User: Which surface of this bacterial winged helix-turn-helix transcriptional regulator does my 70-residue minibinder cover?
Target: MDTCRPKPPLPARSLIDVGEAERLGVLFKSLAHPTRLRLLHAMIRAGELNVSDLAREVEMTAQAVSNQLQRLAEISVVTSRRDGLQIIYRVIDPCVPVLLERGWCHIDEFDATAVAEAETR
Starting binder: SNLSPEGQKVYELLKKYIDEDDDILQDVIDMVKLAKAGKMSDVRMDIKGFAGSLSDEELEEVLEQIKAEL

Structure prediction before any mutation:
Amino acid sequence: MDTCRPKPPLPARSLIDVGEAERLGVLFKSLAHPTRLRLLHAMIRAGELNVSDLAREVEMTAQAVSNQLQRLAEISVVTSRRDGLQIIYRVIDPCVPVLLERGWCHIDEFDATAVAEAETR
Amino acid sequence: SNLSPEGQKVYELLKKYIDEDDDILQDVIDMVKLAKAGKMSDVRMDIKGFAGSLSDEELEEVLEQIKAEL
């Protein structure tokens, strides 16, 4: 499945319609959880991980991590496969790593602005 | 509906610290089971994981309230 079709730059597009905005909203809401972001990053760093390793990485119970992974799988952000007695998860949405990188870029820019404003007092 | 009355109170308590759009029902169900089994260290670990902005003092207060409800 192709991950992105070429499109005009954002200023040249017609206004996003309600249906498209709703679909984008589902994606952003699904990622707007610190635990999910940490799970996603752990999988990206390792390529793939089983539930026990993920639980250890984020310091949560295996059941709590499994609940989060199932929610991410429901929207096709991650997928699982069985490998013997283990269930192994990986990130399959190629946009997720890009969103994480751009989000870090945003955080850096925001932090720099906040520091500059505090220093002018 | 899927929660006992005390489980519902735990749900309402935890919703204060988590994004209201997040569906935490299954997490609460699992957490109540842990608490009733006396596995409060696991409960603490999971709360820190999804409500990590809590101070240590706030976390202990929340854990005591959960324990009191169950």

Reply: It covers a mostly polar patch of helices and loops, including the target's His33, Thr35, Glu59 to Thr61, Gln63, Asn67 and Arg71. The binder faces it with its second and third helices and an acidic loop. All structures and mutation effects here are inferred by computation, not measured.

User: What is your verdict on D21N: a help, a hindrance or neither?

Reply: Neither, by prediction. The binder's loop residue Asp21 only grazes the target's Lys29, and Asn does the same, so the charge seems to matter little. The starting sequence remains the working design.

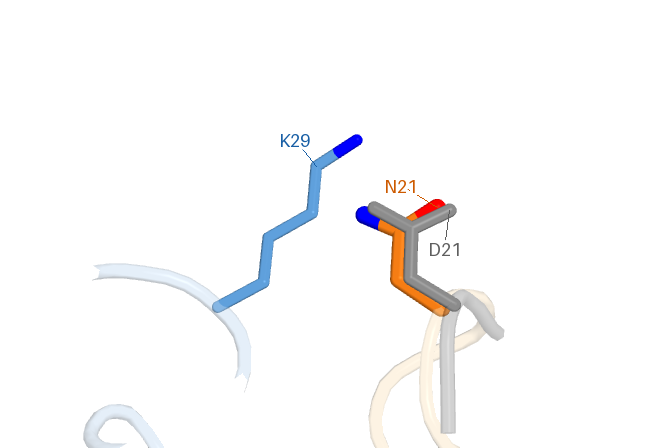
D21N beside the target's Lys29, with the old side chain gray, the new one orange and target residues blue. Only one of the repeated predictions is pictured each time, with dashes for its possible hydrogen bonds; only those that persist from model to model count as bonds in the text.

User: Is D42A+D46E predicted to strengthen or weaken the complex?

Reply: It is predicted to weaken it greatly. Both aspartates, in the binder's third helix, rest against the target's Thr61, and Asp46 hydrogen-bonds to its side chain and backbone. The variant has no reliable pose. Glu may be too long for those bonds, but Ala42 could share the blame.

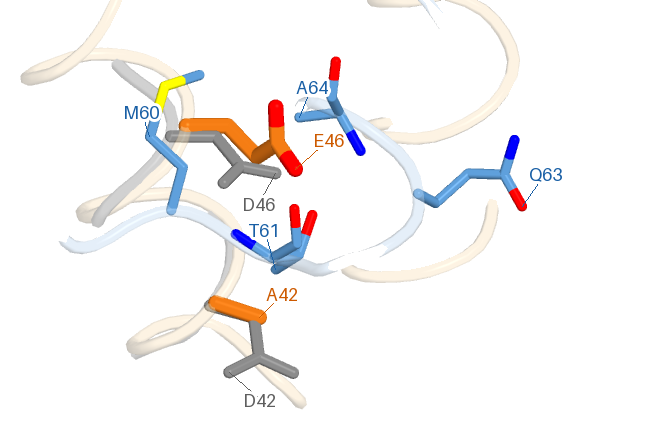
D42A+D46E with the target's Met60, Thr61, Gln63 and Ala64.

User: What is the expected outcome of D21Q+D27S?

Reply: Much diminished binding is expected. Asp27, in the binder's second helix, hydrogen-bonds to the target's Asn67 and forms a salt bridge with Arg71. Ser is shorter and uncharged, and the variant cannot be placed with confidence. Since position 21 tolerates Asn, D27S is the likelier cause.

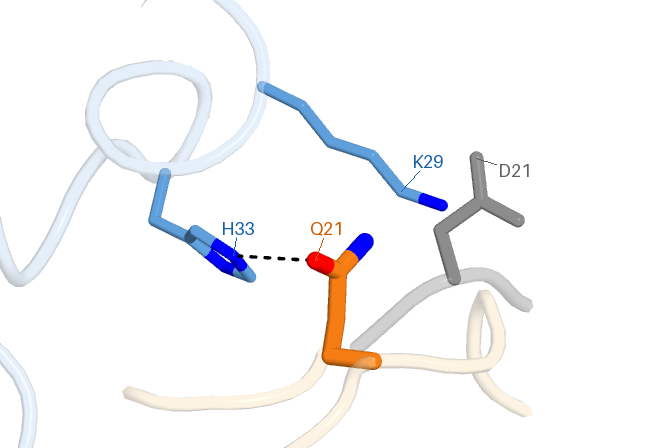
D21Q near the target's Lys29 and His33.

User: Is the D46A variant expected to bind less well than the working design?

Reply: Yes, far weaker binding is predicted. Ala cannot make the binder's side-chain hydrogen bonds to the target's Thr61, and no dependable pose remains. This mutation stands alone, so it points to Asp46 as an anchor.

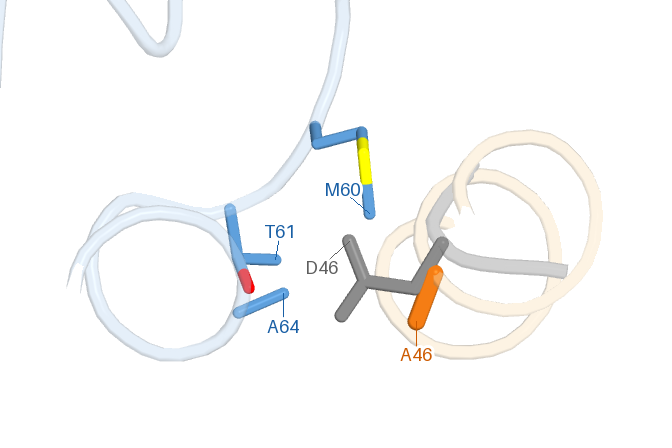
D46A with the target's Met60, Thr61 and Ala64.

User: What's M45E likely to do to binding?

Reply: Diminish it sharply, by prediction. Met45, in the binder's third helix, lies against the target's Glu59 and Met60. With Glu the placement becomes uncertain, plausibly because Glu59 repels the new negative charge.

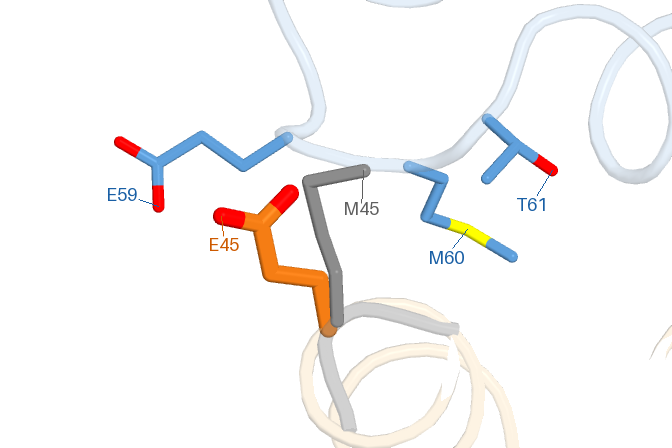
M45E beside the target's Glu59, Met60 and Thr61.

User: With D21E, would the binder be expected to hold on more firmly?

Reply: No, about as firmly, as modelled. The binder's longer Glu21 reaches the target's Lys29 and forms a salt bridge. Exposed ion pairs often gain little because water competes for both charges, which may apply here. The working design is unchanged.

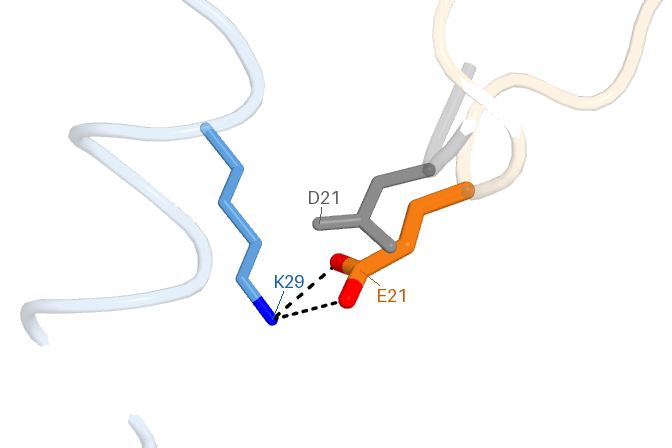
D21E with the target's Lys29.

User: Is D23N+D30N a help or a hindrance?

Reply: A predicted hindrance. In the binder's loop, Asn23 keeps the backbone hydrogen bond to the target's Arg71. In the second helix, Asn30 still meets the target's Gln63 but loses the hydrogen bond to Asn67. The binder's Asp22 also leaves His33, while Asp21 settles against Lys29. The lost bond may matter, though neither mutation is isolated.

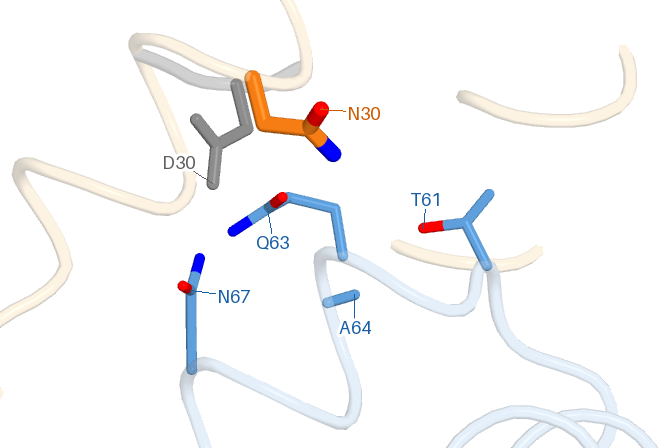
D30N among the target's Thr61, Gln63, Ala64 and Asn67.

User: Does D22Y+M45R strengthen or weaken the modelled complex?

Reply: Neither, in the prediction. The binder's Tyr22 keeps the loop's contact with the target's His33, reaches Arg36 and hydrogen-bonds to Gln68. Arg45 retains the target's Glu59 but not Met60. Meanwhile the binder loses Asp23's backbone bond and Asp27's salt bridge to Arg71. Gains and losses may cancel, and the variant is not kept.

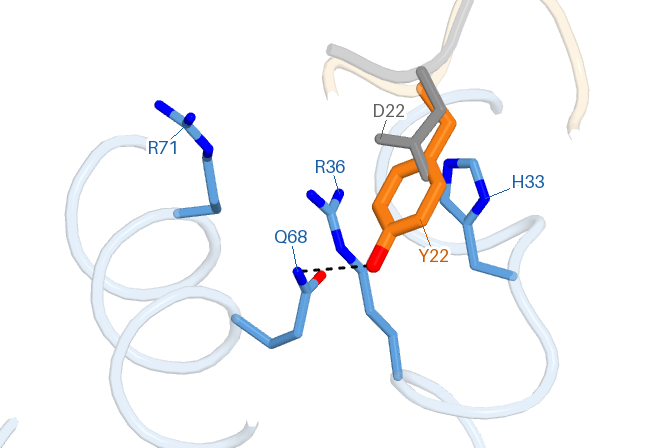
D22Y with the target's His33, Arg36, Gln68 and Arg71.

User: What should I expect from M45A+G52Y?

Reply: Improved binding is predicted, and this becomes the working design. The binder's Ala45 only brushes the target's Glu59 and Met60. Loop position 52, which has no stable contact as Gly, now lays a Tyr ring against the target's His33 and Pro34. Such ring packing could explain the gain, though the mutations arrive together.

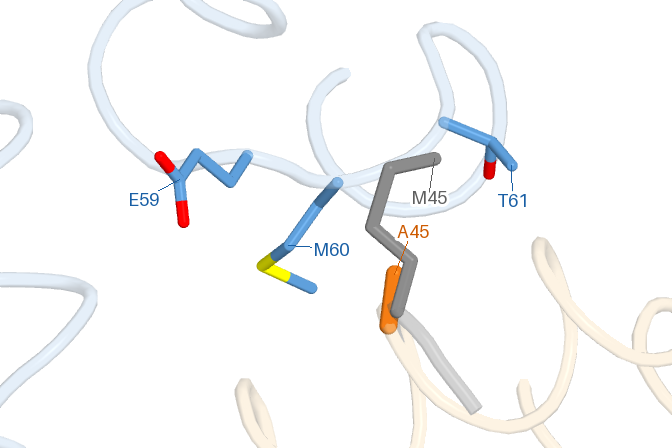
M45A beside the target's Glu59, Met60 and Thr61.

User: Is the D46Y variant predicted to bind less well?

Reply: Yes, much weaker binding is expected. In the working design, the binder's Asp46 bonds to the target's Thr61 and also touches Ala64. Tyr leaves no credible pose, perhaps because a bulky ring cannot put its hydroxyl where the compact carboxylate sits.

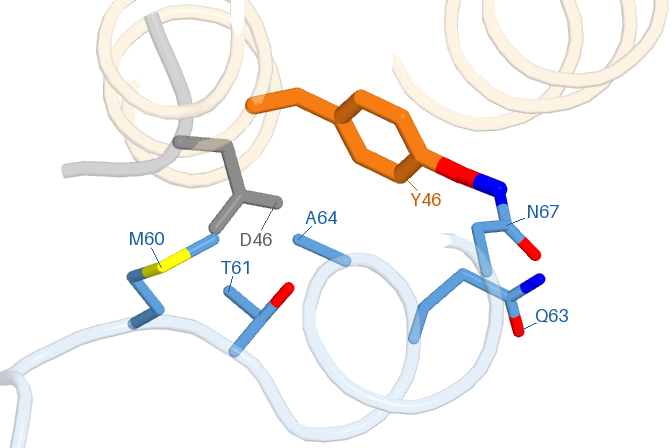
D46Y with the target's Met60, Thr61, Gln63, Ala64 and Asn67.

User: What's I24Q+R44K likely to do?

Reply: It is predicted to enhance binding, so both mutations are carried forward. Neither binder position, 24 in the loop or 44 in the third helix, touches the target consistently before or after. Elsewhere, the binder's Asp27 gains a hydrogen bond to the target's Gln68, Phe50 meets Met60 and Ala64, and Asp46 leaves Ala64. The effect looks indirect and cannot be assigned to either mutation.

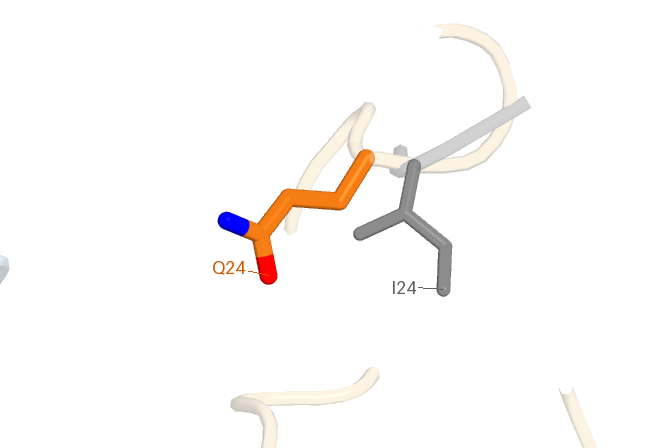
I24Q, with no target residue near enough to draw.

User: With D23M, would the predicted grip be firmer?

Reply: Yes, firmer by prediction, and Met23 joins the working design. At this stage the binder's Asp23 forms salt bridges with the target's Arg36 and Arg71, whereas Met has no lasting contact. However, the binder's Asp22 now pairs with Arg36 and makes a backbone hydrogen bond to Gln68, and Phe50 gains a backbone bond to His33. Phe50 loses Ala64 and Gln68, and Asp27 loses its bond to Gln68. Removing one charge may let the crowded acidic loop settle better.

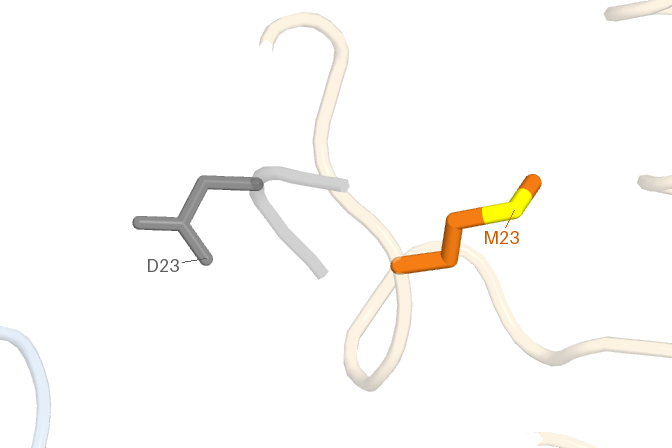
D23M, with no target residue within drawing range.

User: What is your verdict on D22E+D46G?

Reply: A major predicted hindrance, with no trustworthy pose. Glu lengthens the binder's side chain at the target's His33 and Arg36, while Gly removes the one that bonds to Thr61. Given D46A, losing Asp46 could be explanation enough, so this says little about Glu22.

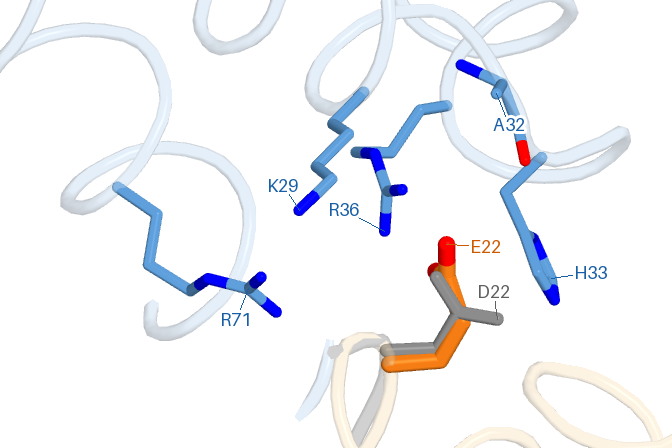
D22E with the target's Lys29, Ala32, His33, Arg36 and Arg71.

User: Is L25P expected to strengthen or weaken the complex?

Reply: It is predicted to strengthen it, and Pro25 enters the working design. Neither Leu nor Pro at this binder position keeps in touch with the target, so contacts do not explain the gain. Proline often suits the beginning of a helix, and here it might steady the second helix and the preceding loop.

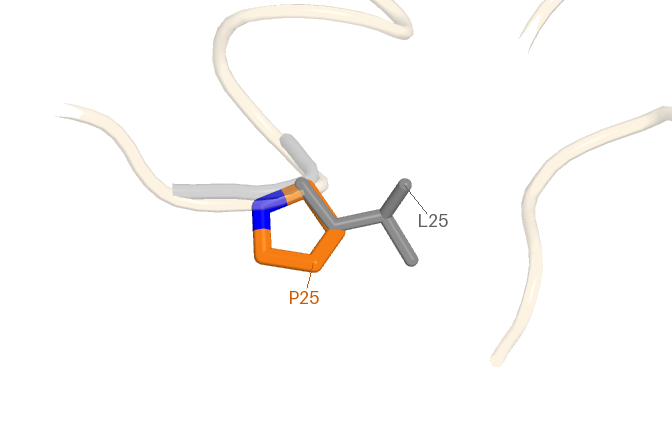
L25P, with no target residue close enough to show.

User: What is the expected outcome of D30E+A45E?

Reply: Greatly diminished binding, as computed. The binder's Glu30 stays against the target's Gln63 but loses the hydrogen bond to Asn67. Glu45, like Ala, only skims the target's Glu59 and Met60, yet it puts a negative charge near Glu59, as M45E does. Both mutations may contribute.

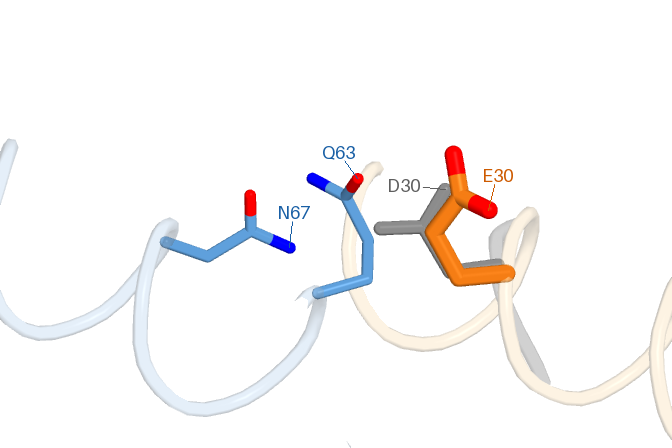
D30E with the target's Gln63 and Asn67.

User: Would the Q24Y+A45H variant be expected to bind less well?

Reply: Yes, weaker binding is predicted. The binder's Gln24 by now leans on the target's Arg71, and Tyr does likewise. His45 is as marginal at the target's Glu59 and Met60 as Ala. The larger side chains add no contacts, and the cause of the decline is unclear.

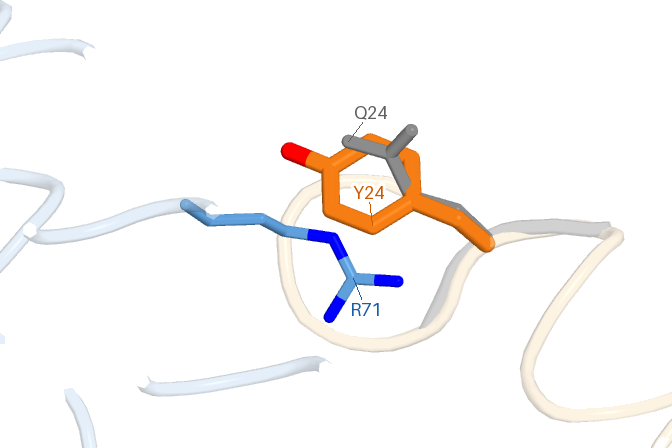
Q24Y beside the target's Arg71.

User: What's D46I likely to do?

Reply: It is expected to diminish binding severely, leaving the pose unresolved. Ile could in principle fit against the target's Ala64, but it has no polar group to replace the binder's Asp46 in bonding to Thr61. Hydrophobic bulk appears to be no substitute.

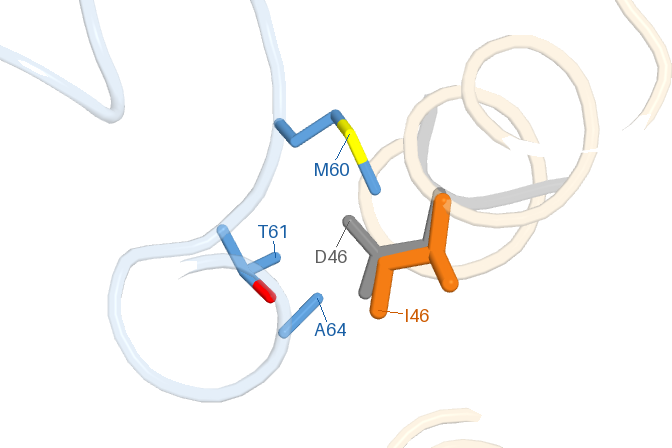
D46I near the target's Met60, Thr61 and Ala64.

User: With D30S, is the binder predicted to hold on more firmly?

Reply: No, less firmly, as modelled. The binder's Asp30 sits against the target's Gln63 and hydrogen-bonds to Asn67, while the shorter Ser scarcely reaches either. Asn and Glu lose that bond too, suggesting that it needs both the charge and the length of Asp.

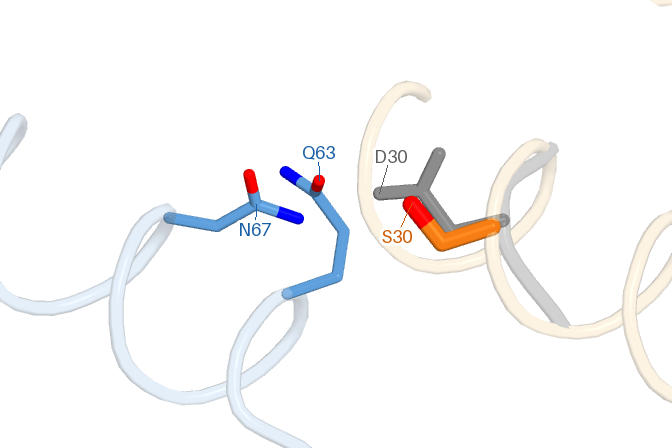
D30S with the target's Gln63 and Asn67.

User: Is D46S a help, a hindrance or neither?

Reply: A large predicted hindrance, with no convincing pose. Ser can form hydrogen bonds, but its lone hydroxyl presumably cannot engage the side chain and backbone of the target's Thr61 as the binder's Asp46 does.

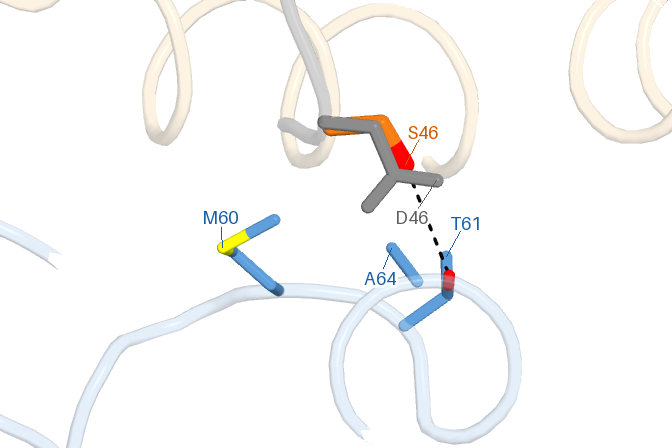
D46S beside the target's Met60, Thr61 and Ala64.

User: Which design is best overall?

Reply: The one carrying D23M+I24Q+L25P+R44K+M45A+G52Y, which has a confidently modelled interface and is predicted to bind far better than the start.
Final binder: SNLSPEGQKVYELLKKYIDEDDMQPQDVIDMVKLAKAGKMSDVKADIKGFAYSLSDEELEEVLEQIKAEL

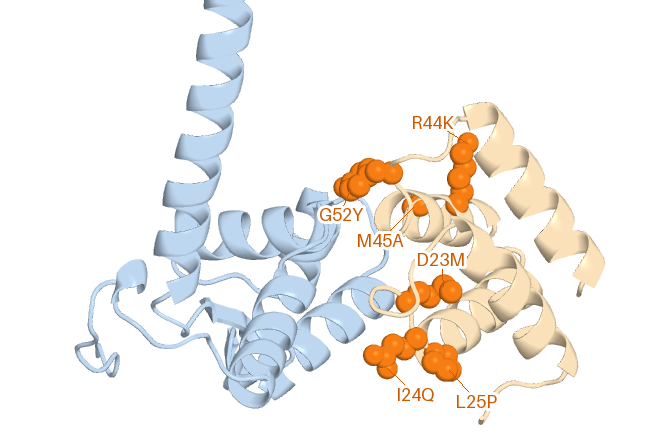
The final complex, with the target pale blue, the binder pale orange and side chains that differ from the start as orange spheres.

User: So what does this target want from a binder?

Reply: The predictions favor short acidic side chains at its polar sites. The clearest case is the binder's Asp46 at the target's Thr61: every variant replacing it fares far worse, including Ala, Ser, Ile and Tyr alone. Asp30 is also preferred, at the target's Gln63 and Asn67. Asp27, at Asn67 and Arg71, and Asp42, at Thr61, look worth keeping, though they are changed only alongside other mutations.

Around these, the final model has the binder's Asp22 paired with the target's Arg36, and the backbones of Gly49 and Phe50 bonded to Thr35 and His33. Phe50 also rests on the target's Met60, while Tyr52 covers Pro34 and hydrogen-bonds to Thr35 and Arg38, suggesting a place for a polar aromatic ring. Away from direct contact, Met23 and Pro25 are favored, and position 21 accepts Asp, Asn or Glu.

The predictions argue against replacing Asp46, shortening Asp30, or putting Glu at binder position 45 near the target's Glu59, where a small Ala is enough.